Mutations in a nanobody against a Pyrobaculum ArnR1-like protein

The nanobody covered a patch of helices and neighbouring strands on its target, an ArnR1-like winged helix-turn-helix domain-containing protein from Pyrobaculum. This surface mixed hydrophobic side chains with charged ones, mostly acidic. All structures and binding changes described here were predicted by computation, and none was measured.

Target sequence: MARKRRRSRLEIVIDILETVKAECKPPTRIATEANLAYDRMVKILEALVARGLVRENAGTFCISAEGLKLLESYSQWKWLLDLLGV

Starting nanobody sequence: QVQLQESGGGLVQAGGSLRLSCAASGSTLDVLGMGWYRQAPGKEREFVAGITRSGTTKYADSVKGRFTISRDNDTVYLQMNSLKPEDTAVYYCAASNTFTSWSVSAINYWGQGTQVTVSS

Modelled complex:
């Protein structure tokens, strides 16, 4: 069986947060831009809202201040995560 | 733009069971939650059970352990076991564009309702 590299769960969360960083978006656009199946994206989005990383605004979803902190931290430490293979 | 069609209501003796169904049609992609509400004569409409698109469920305290909500695509079911006369009400299917609230004011679409009557 040939193995291909998949995004880690962390990378998927980062990709979702990046899609809503500059503007709030409806779930359909988030799924398309993050390259995720719709129902999988909605499941992750629900968890992100529950954890306060994303907020809902009139049928669209926006990054929160805590979500921005996560993106900043990820960007700052990505080189180490890549080095460690995580 | 979303239509909800309920079925499965009726008359049943106390201790009995009923299964309600609700099929959603139309622009259902933005429906993030579906659920059931009920209204007895002279009372306000109250939340019974809800399920999000991801499958997270919530129940009113008065029905926990007796009622089970489930979802198959755009159809939602309410299995009602151990029915009591106090469960007598019109049951409404509901759909919303949110998964952060089950308040009546957060509901975007309502069914016409189906009568459930539990005799003693």
């Amino acid at each position: 069986m040939a193995r291909k590299r998949r995004r880690s769960r962390l990378e998927i969360v980062i990709d979702i947060l990046e899609t809503v960083k500059a503007e709030c978006k409806p779930p359909t656009r988030i799924a398309t831009e993050a390259n995720l199946a719709y129902d999988r994206m909605v499941k992750i989005l629900e968890a992100l809202v529950a954890r306060g990383l994303v907020r809902e605004n009139a049928g669209t979803f926006c990054i929160s201040a805590e979500g921005l902190k996560l993106l900043e931290s990820y960007s700052q430490w990505k080189w180490l995560l890549d080095l460690l293979g995580v | 733009q979303v239509q909800l069609q309920e079925s499965g209501g009726g008359l049943v003796q106390a201790g009995g069971s009923l299964r309600l169904s609700c099929a959603a049609s139309g622009s259902t992609l933005d429906v993030l939650g579906m659920g059931w509400y009920r209204q007895a004569p002279g009372k306000e409409r109250e939340f019974v059970a809800g399920i999000t698109r991801s499958g997270t469920t919530k129940y009113a305290d008065s029905v926990k352990g007796r009622f089970t909500i489930s979802r198959d695509n755009d159809t939602v079911y309410l299995q009602m076991n151990s029915l009591k006369p106090e469960d007598t009400a019109v049951y409404y299917c509901a759909a919303s564009n949110t998964f952060t609230s089950w308040s009546v004011s957060a509901i975007n679409y309502w069914g016409q309702g189906t009568q459930v009557t539990v005799s003693s």

Residues were numbered sequentially along each chain, without an antibody scheme. At the start, the nanobody's CDR1 loop lay against target Thr28, Tyr38 and Phe61. CDR2 followed the target helix from Tyr38 to Glu46, and CDR3 reached from that helix to the strand residues Glu56 and Phe61. Each design was made from, and compared with, the best one so far, called the template.

1. The first design changed glycine 33 to serine in CDR1 and serine 54 to asparagine in CDR2. Gly33 had no steady contact, while Ser54 rested on target Lys43 and hydrogen-bonded to Glu46. Computed binding went up, and this design became the template. Asn54 kept those contacts, packed against target Glu46 and added a hydrogen bond to the Val42 backbone. Nanobody Phe99 shifted from target Val49 toward Val42 and Glu56, and nanobody Thr98 lost its bond to Glu56. Ser33 made no steady contact, so Asn54 seemed the likelier cause, though the mutations were not separated.

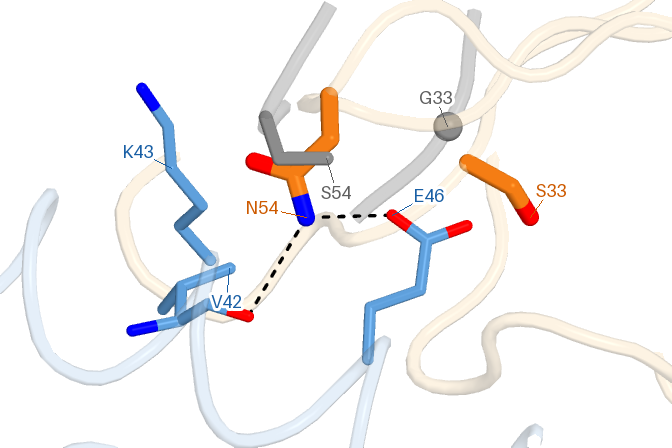
Serine 54 to asparagine and glycine 33 to serine, with old side chains in gray, new ones in orange, and target Val42, Lys43 and Glu46 in blue. These views use one predicted model apiece and draw its polar contacts as dashes; the text follows the consensus of the predictions, so the two can differ.

2. In CDR1, leucine 29 to proline replaced a residue that lay against target Thr28 and Tyr38 and bonded to Tyr38 through its backbone. Predicted binding was much weaker, and the nanobody could not be placed reliably. Proline lacks both leucine's reach and a backbone NH, and it restricts loop shape, so it may have disturbed packing and hydrogen bonding together.

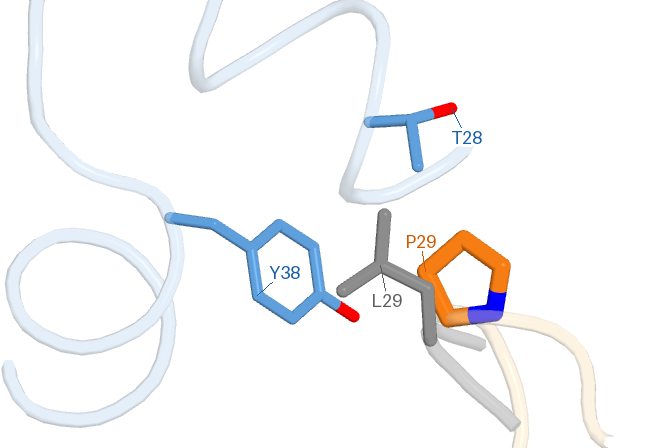
Leucine 29 to proline, beside target Thr28 and Tyr38.

3. Asparagine 97 to histidine altered a CDR3 residue that only grazed target Gly59 and Phe61. Predicted binding was stronger, and His97 joined the template. The histidine touched the same residues just as lightly, so the contacts did not explain the gain.

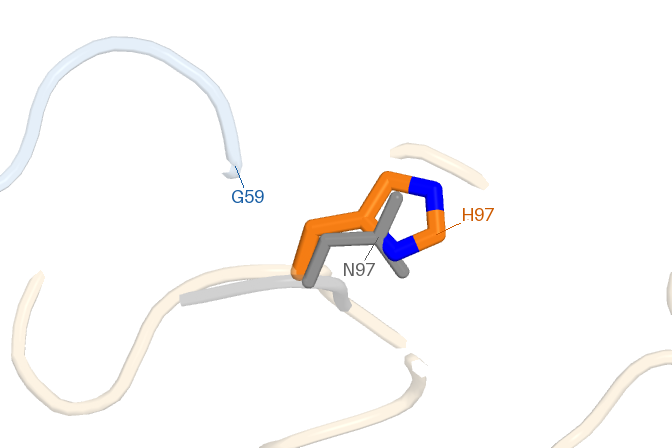
Asparagine 97 to histidine, near target Gly59.

4. This design combined threonine 56 to arginine with phenylalanine 99 to histidine. Thr56 in CDR2 had hydrogen-bonded to target Glu46. Phe99 in CDR3 had nestled among target Val42, Leu45, Glu46, Glu56 and Phe61, with a backbone bond to Glu56. Computed binding fell sharply, leaving no dependable model of the complex. A polar ring may have suited that largely hydrophobic site poorly, or arginine may have been too long for its place.

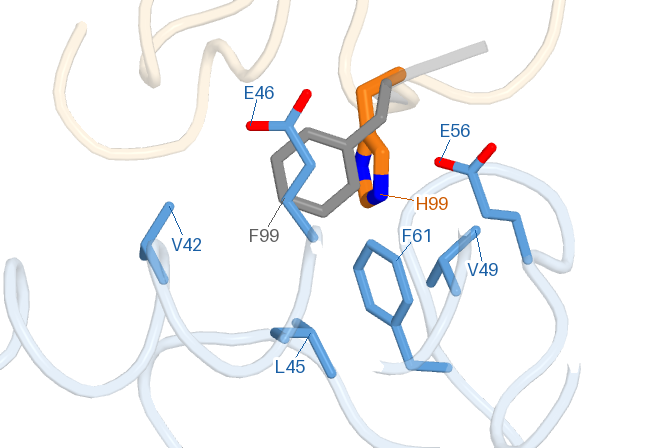
Phenylalanine 99 to histidine, laid onto the template's pose among target Val42, Leu45, Glu46, Val49, Glu56 and Phe61.

5. Threonine 56 to asparagine changed the same hydrogen-bonding partner of target Glu46, this time alone. Predicted binding was about the same, and the template kept Thr56. Asn56 preserved the bond and also leaned on Glu46, suggesting that another small, neutral donor could do the job.

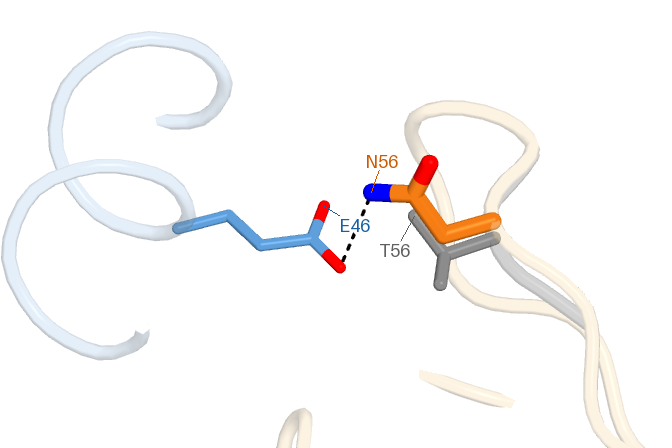
Threonine 56 to asparagine, next to target Glu46.

6. The next mutation was asparagine 54 to leucine. Asn54 had packed against target Val42, Lys43 and Glu46, hydrogen-bonding to Glu46 and the Val42 backbone. Computed binding went down steeply, and no convincing bound arrangement emerged. Leucine is close to asparagine in size but has no side-chain donor, which pointed to the polar bonds as the important loss.

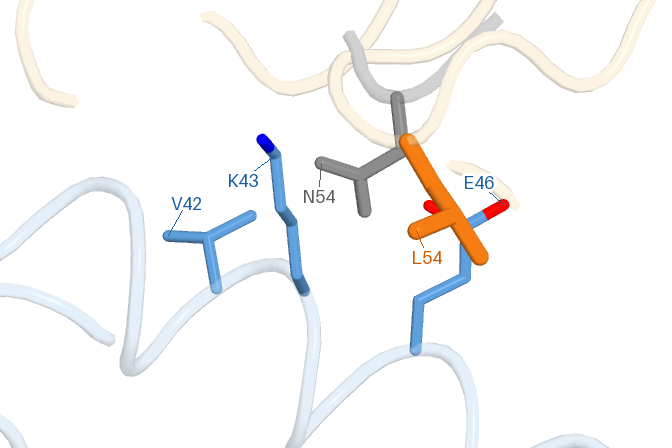
Asparagine 54 to leucine, with target Val42, Lys43 and Glu46.

7. Leucine 29 to valine was paired with threonine 52 to aspartate. Leu29 had contacted target Thr28 and Tyr38, while Thr52 in CDR2 had touched and hydrogen-bonded to target Glu46. The pair gave far weaker predicted binding and an uncertain placement. Aspartate would have put a negative charge beside the glutamate, and the shorter valine might have loosened CDR1 packing, so either could have been responsible.

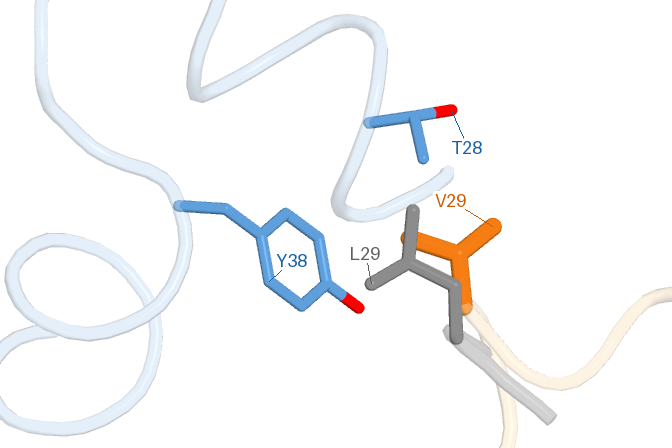
Leucine 29 to valine, beside target Thr28 and Tyr38.

8. Phenylalanine 99 to valine exchanged the ring that lay between the target helix, at Val42, Leu45 and Glu46, and the strands, at Glu56 and Phe61. Computed binding dropped a long way, with no reliable structure for the complex. Valine is also hydrophobic, so the site probably needed the size and flat face of phenylalanine as well as its nonpolar character.

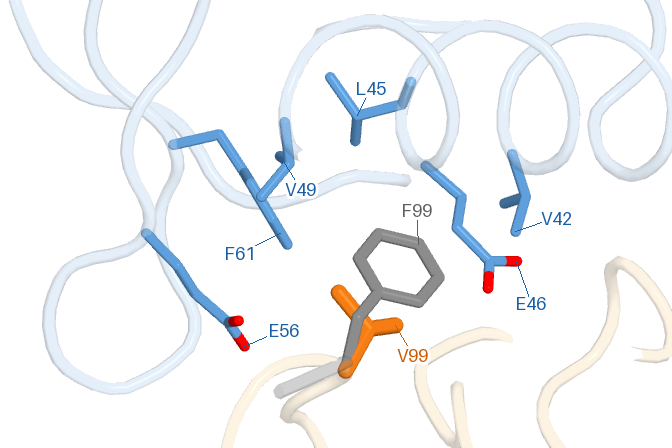
Phenylalanine 99 to valine, among target Val42, Leu45, Glu46, Val49, Glu56 and Phe61.

9. Asparagine 54 to arginine replaced the amide bonded to target Glu46 and the Val42 backbone. Predicted binding became much weaker. Arg54 lay along target Lys43, Glu46 and Ala47 and made a backbone bond to Glu46, but the bond to Val42 was gone. Nanobody Phe99 also lost target Val42 and Glu56, although nanobody Leu32 and Arg53 now touched Val42 and Thr98 bonded to Glu56. The long side chain apparently could not reproduce asparagine's close fit.

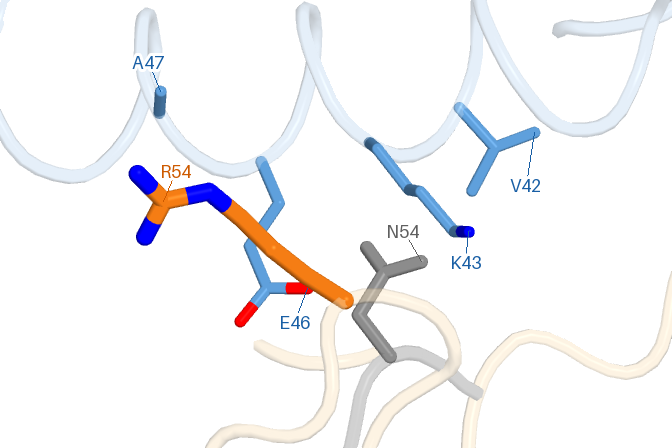
Asparagine 54 to arginine, with target Val42, Lys43, Glu46 and Ala47.

10. Threonine 100 to proline and serine 101 to alanine were made together in CDR3. Thr100 had hydrogen-bonded to target Glu56 through both backbone and side chain, whereas Ser101 only brushed it. Computed binding went far down, and the model settled on no clear orientation. Proline offers neither a hydroxyl nor a backbone NH to a carboxylate, a plausible cause, although the alanine could have contributed.

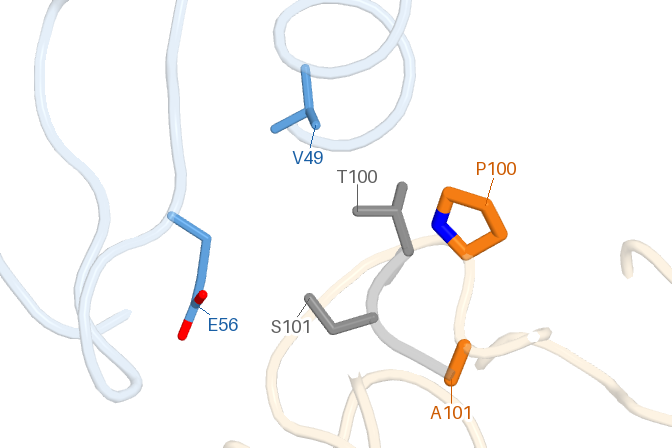
Threonine 100 to proline and serine 101 to alanine, with target Val49 and Glu56.

11. In CDR2, arginine 53 to isoleucine accompanied asparagine 54 to histidine. Arg53 had formed a salt bridge with target Asp39, and Asn54 had sat against target Val42, Lys43 and Glu46. Predicted binding was far weaker, with no trustworthy contacts to inspect. Isoleucine could not supply the charge, and the histidine ring may have fitted the helix less well than the amide.

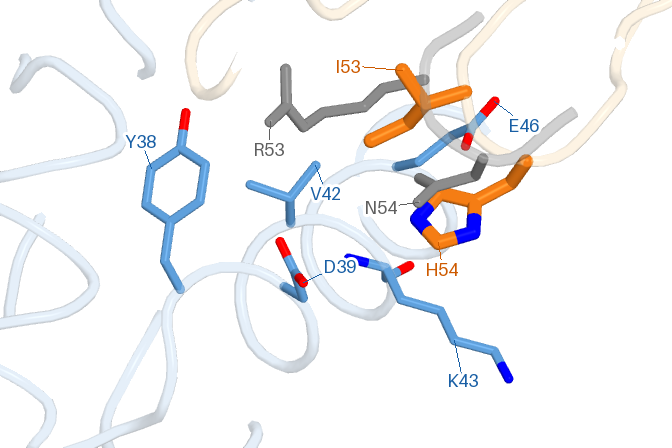
Arginine 53 to isoleucine and asparagine 54 to histidine, along target Tyr38, Asp39, Val42, Lys43 and Glu46.

12. In CDR3, threonine 100 to serine accompanied valine 104 to alanine. Thr100 had bonded to target Glu56, and Val104 had no lasting contact. Computed binding rose, and both mutations entered the template. Ser100 kept the side-chain bond to Glu56 without the backbone one, and Ala104 made no steady contact. Nanobody Thr98 now packed against target Glu56, and Phe99 regained target Val49. Smaller side chains may have let the loop settle closer, but neither mutation could be credited alone.

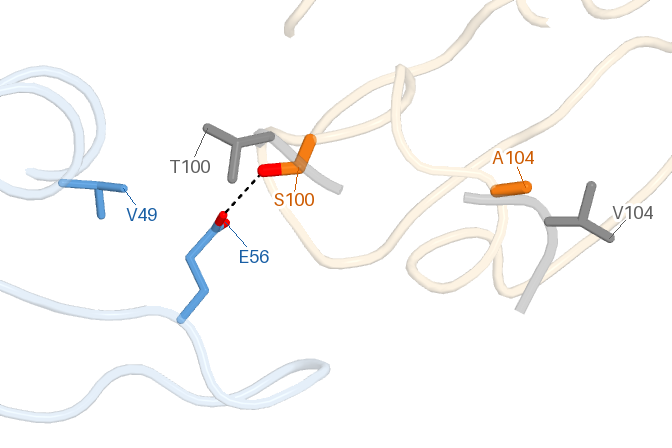
Threonine 100 to serine and valine 104 to alanine, with target Val49 and Glu56.

13. Arginine 53 to tyrosine was combined with threonine 98 to aspartate. Arg53 had paired with target Asp39, and Thr98 had rested on target Glu56. A large fall in computed binding followed, and the nanobody's position became uncertain. Losing the salt bridge and bringing a carboxylate near Glu56 were both plausible penalties on this acidic surface.

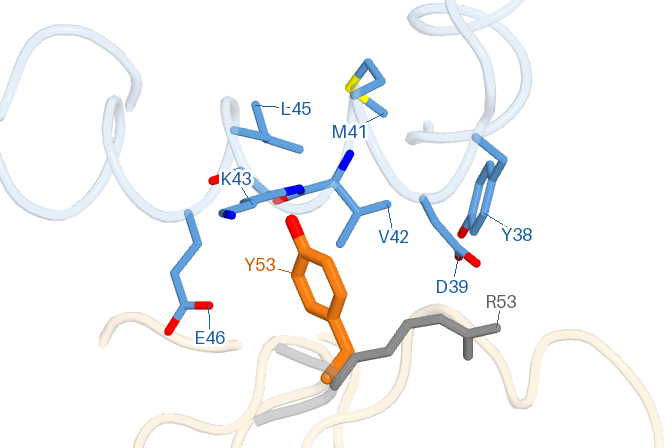
Arginine 53 to tyrosine, laid onto the template's pose near target Tyr38, Asp39, Val42 and Lys43.

14. Asparagine 54 to glycine removed the side chain that had packed and hydrogen-bonded along the target helix from Val42 to Glu46. Predicted binding was weaker, so Asn54 stayed. Gly54 scarcely reached the helix, and nanobody Phe99 lost target Val49. Meanwhile, nanobody Leu32 picked up target Pro27, and Arg53 picked up target Tyr38 and Val42. Glycine cost less than leucine or arginine, perhaps because it gave up the bonds without adding bulk to accommodate.

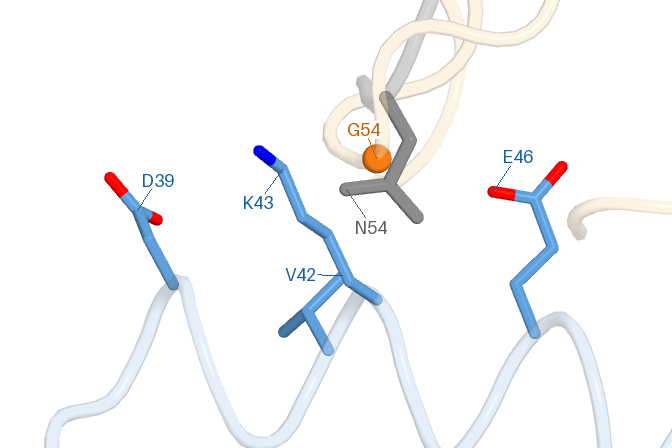
Asparagine 54 to glycine, with target Asp39, Val42, Lys43 and Glu46.

15. This design carried aspartate 30 to tryptophan and arginine 53 to methionine. Asp30 in CDR1 had only skimmed target Tyr38, while Arg53 had made the salt bridge to target Asp39. Computed binding went down heavily, and no credible complex was found. Methionine is long but uncharged, and tryptophan might have crowded the edge of the interface. Their effects could not be told apart.

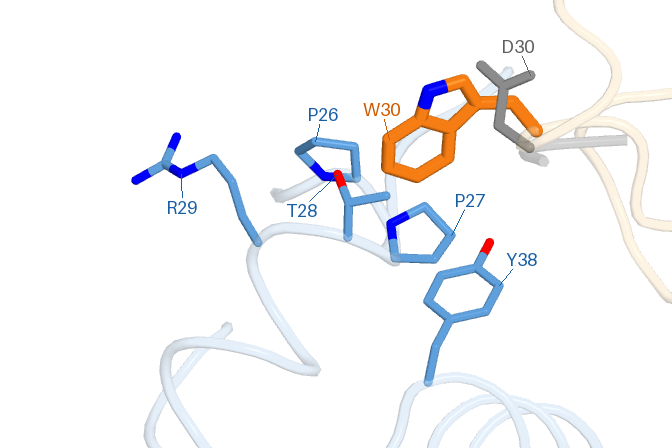
Aspartate 30 to tryptophan, laid onto the template's pose near target Pro26, Pro27, Thr28, Arg29 and Tyr38.

16. Arginine 53 to tyrosine was next paired with serine 100 to lysine, changing the partners of target Asp39 and Glu56 respectively. Predicted binding proved much weaker, and the bound geometry was unresolved. Lysine could in principle pair with glutamate, but it may have been too long for serine's place, or simply unable to offset the loss of Arg53.

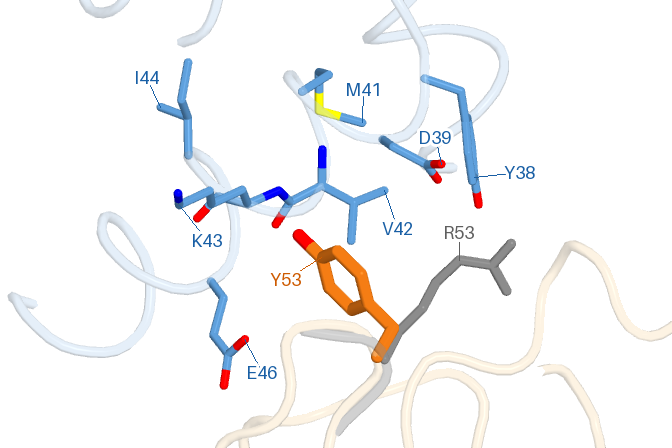
Arginine 53 to tyrosine, overlaid on the template's pose with target Tyr38, Asp39, Val42, Lys43 and Glu46.

17. Leucine 29 to phenylalanine and leucine 32 to arginine both lay in CDR1. Leu29 had packed and bonded against target Tyr38, and Leu32 had covered target Val42 and Phe61. Computed binding dropped sharply, without a reliable placement. A charge against those hydrophobic residues was probably costly, and the larger ring at position 29 may also have fitted poorly.

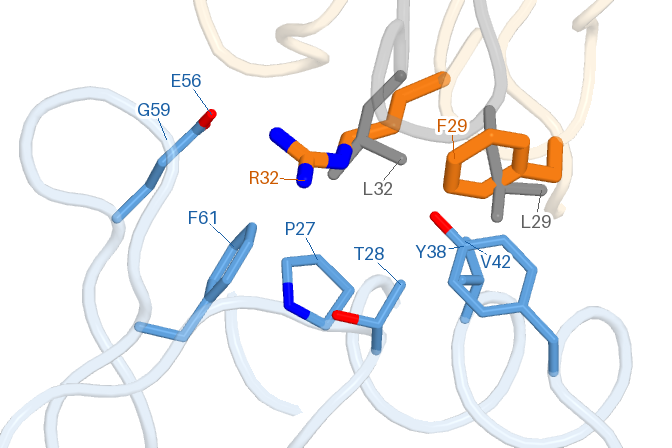
Leucine 29 to phenylalanine and leucine 32 to arginine, with target Thr28, Tyr38, Val42 and Phe61.

18. Asparagine 54 to serine and histidine 97 to asparagine restored two starting residues. Asn54 had engaged target Val42, Lys43 and Glu46, and His97 had lightly touched target Gly59 and Phe61. Predicted binding was weaker, and the template stood. Ser54 still met Lys43 and bonded to Glu46 but lost the backbone bond to Val42, which nanobody Arg53 now touched. Asn97 only grazed target Glu56 and Gly59. The result agreed with designs 1 and 3 without showing how much each reversal cost.

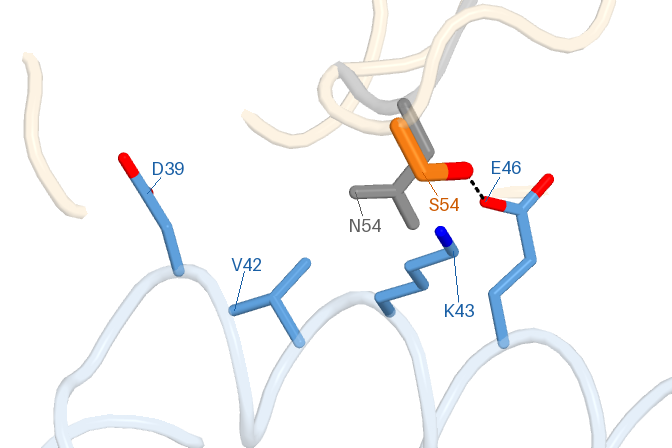
Asparagine 54 to serine, with target Asp39, Val42, Lys43 and Glu46.

The best overall was design 12, which carried glycine 33 to serine, serine 54 to asparagine, asparagine 97 to histidine, threonine 100 to serine and valine 104 to alanine. Its predicted binding was far stronger than that of the starting nanobody, and its interface was modelled with moderate confidence.

Final nanobody sequence: QVQLQESGGGLVQAGGSLRLSCAASGSTLDVLSMGWYRQAPGKEREFVAGITRNGTTKYADSVKGRFTISRDNDTVYLQMNSLKPEDTAVYYCAASHTFSSWSASAINYWGQGTQVTVSS

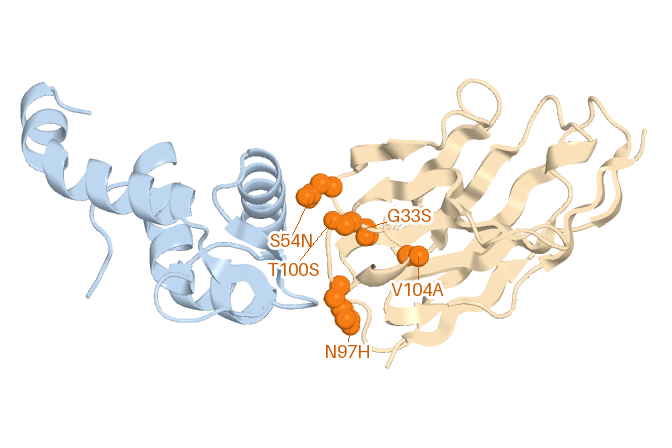
The whole final complex, with the target in pale blue, the nanobody in pale orange and the side chains that differ from the start as orange spheres.

The predictions favored a binder with a hydrophobic centre and polar partners for the target's acidic residues. The centre was a large, nonpolar ring at nanobody position 99, set among target Val42, Leu45, Val49 and Phe61. Nanobody Leu32 and Leu29 extended that packing toward target Tyr38. Around target Glu46, the predictions favored compact, neutral donors: threonine at 52, threonine or asparagine at 56, and especially asparagine at 54, which also reached the helix backbone. The best design kept Arg53 opposite target Asp39 and a small hydroxyl at 100 opposite target Glu56, although positions 32, 52, 53 and 100 were only ever changed alongside others. Histidine was favored at 97 for no evident structural reason.

The clearest choices to avoid for predicted binding were proline at nanobody position 29, valine at 99, and leucine, arginine or, less severely, glycine at 54. Paired mutations argued more tentatively against acidic residues beside the target's glutamates, polar or charged residues on its hydrophobic patch, proline or lysine at 100, and giving up the salt bridge to target Asp39.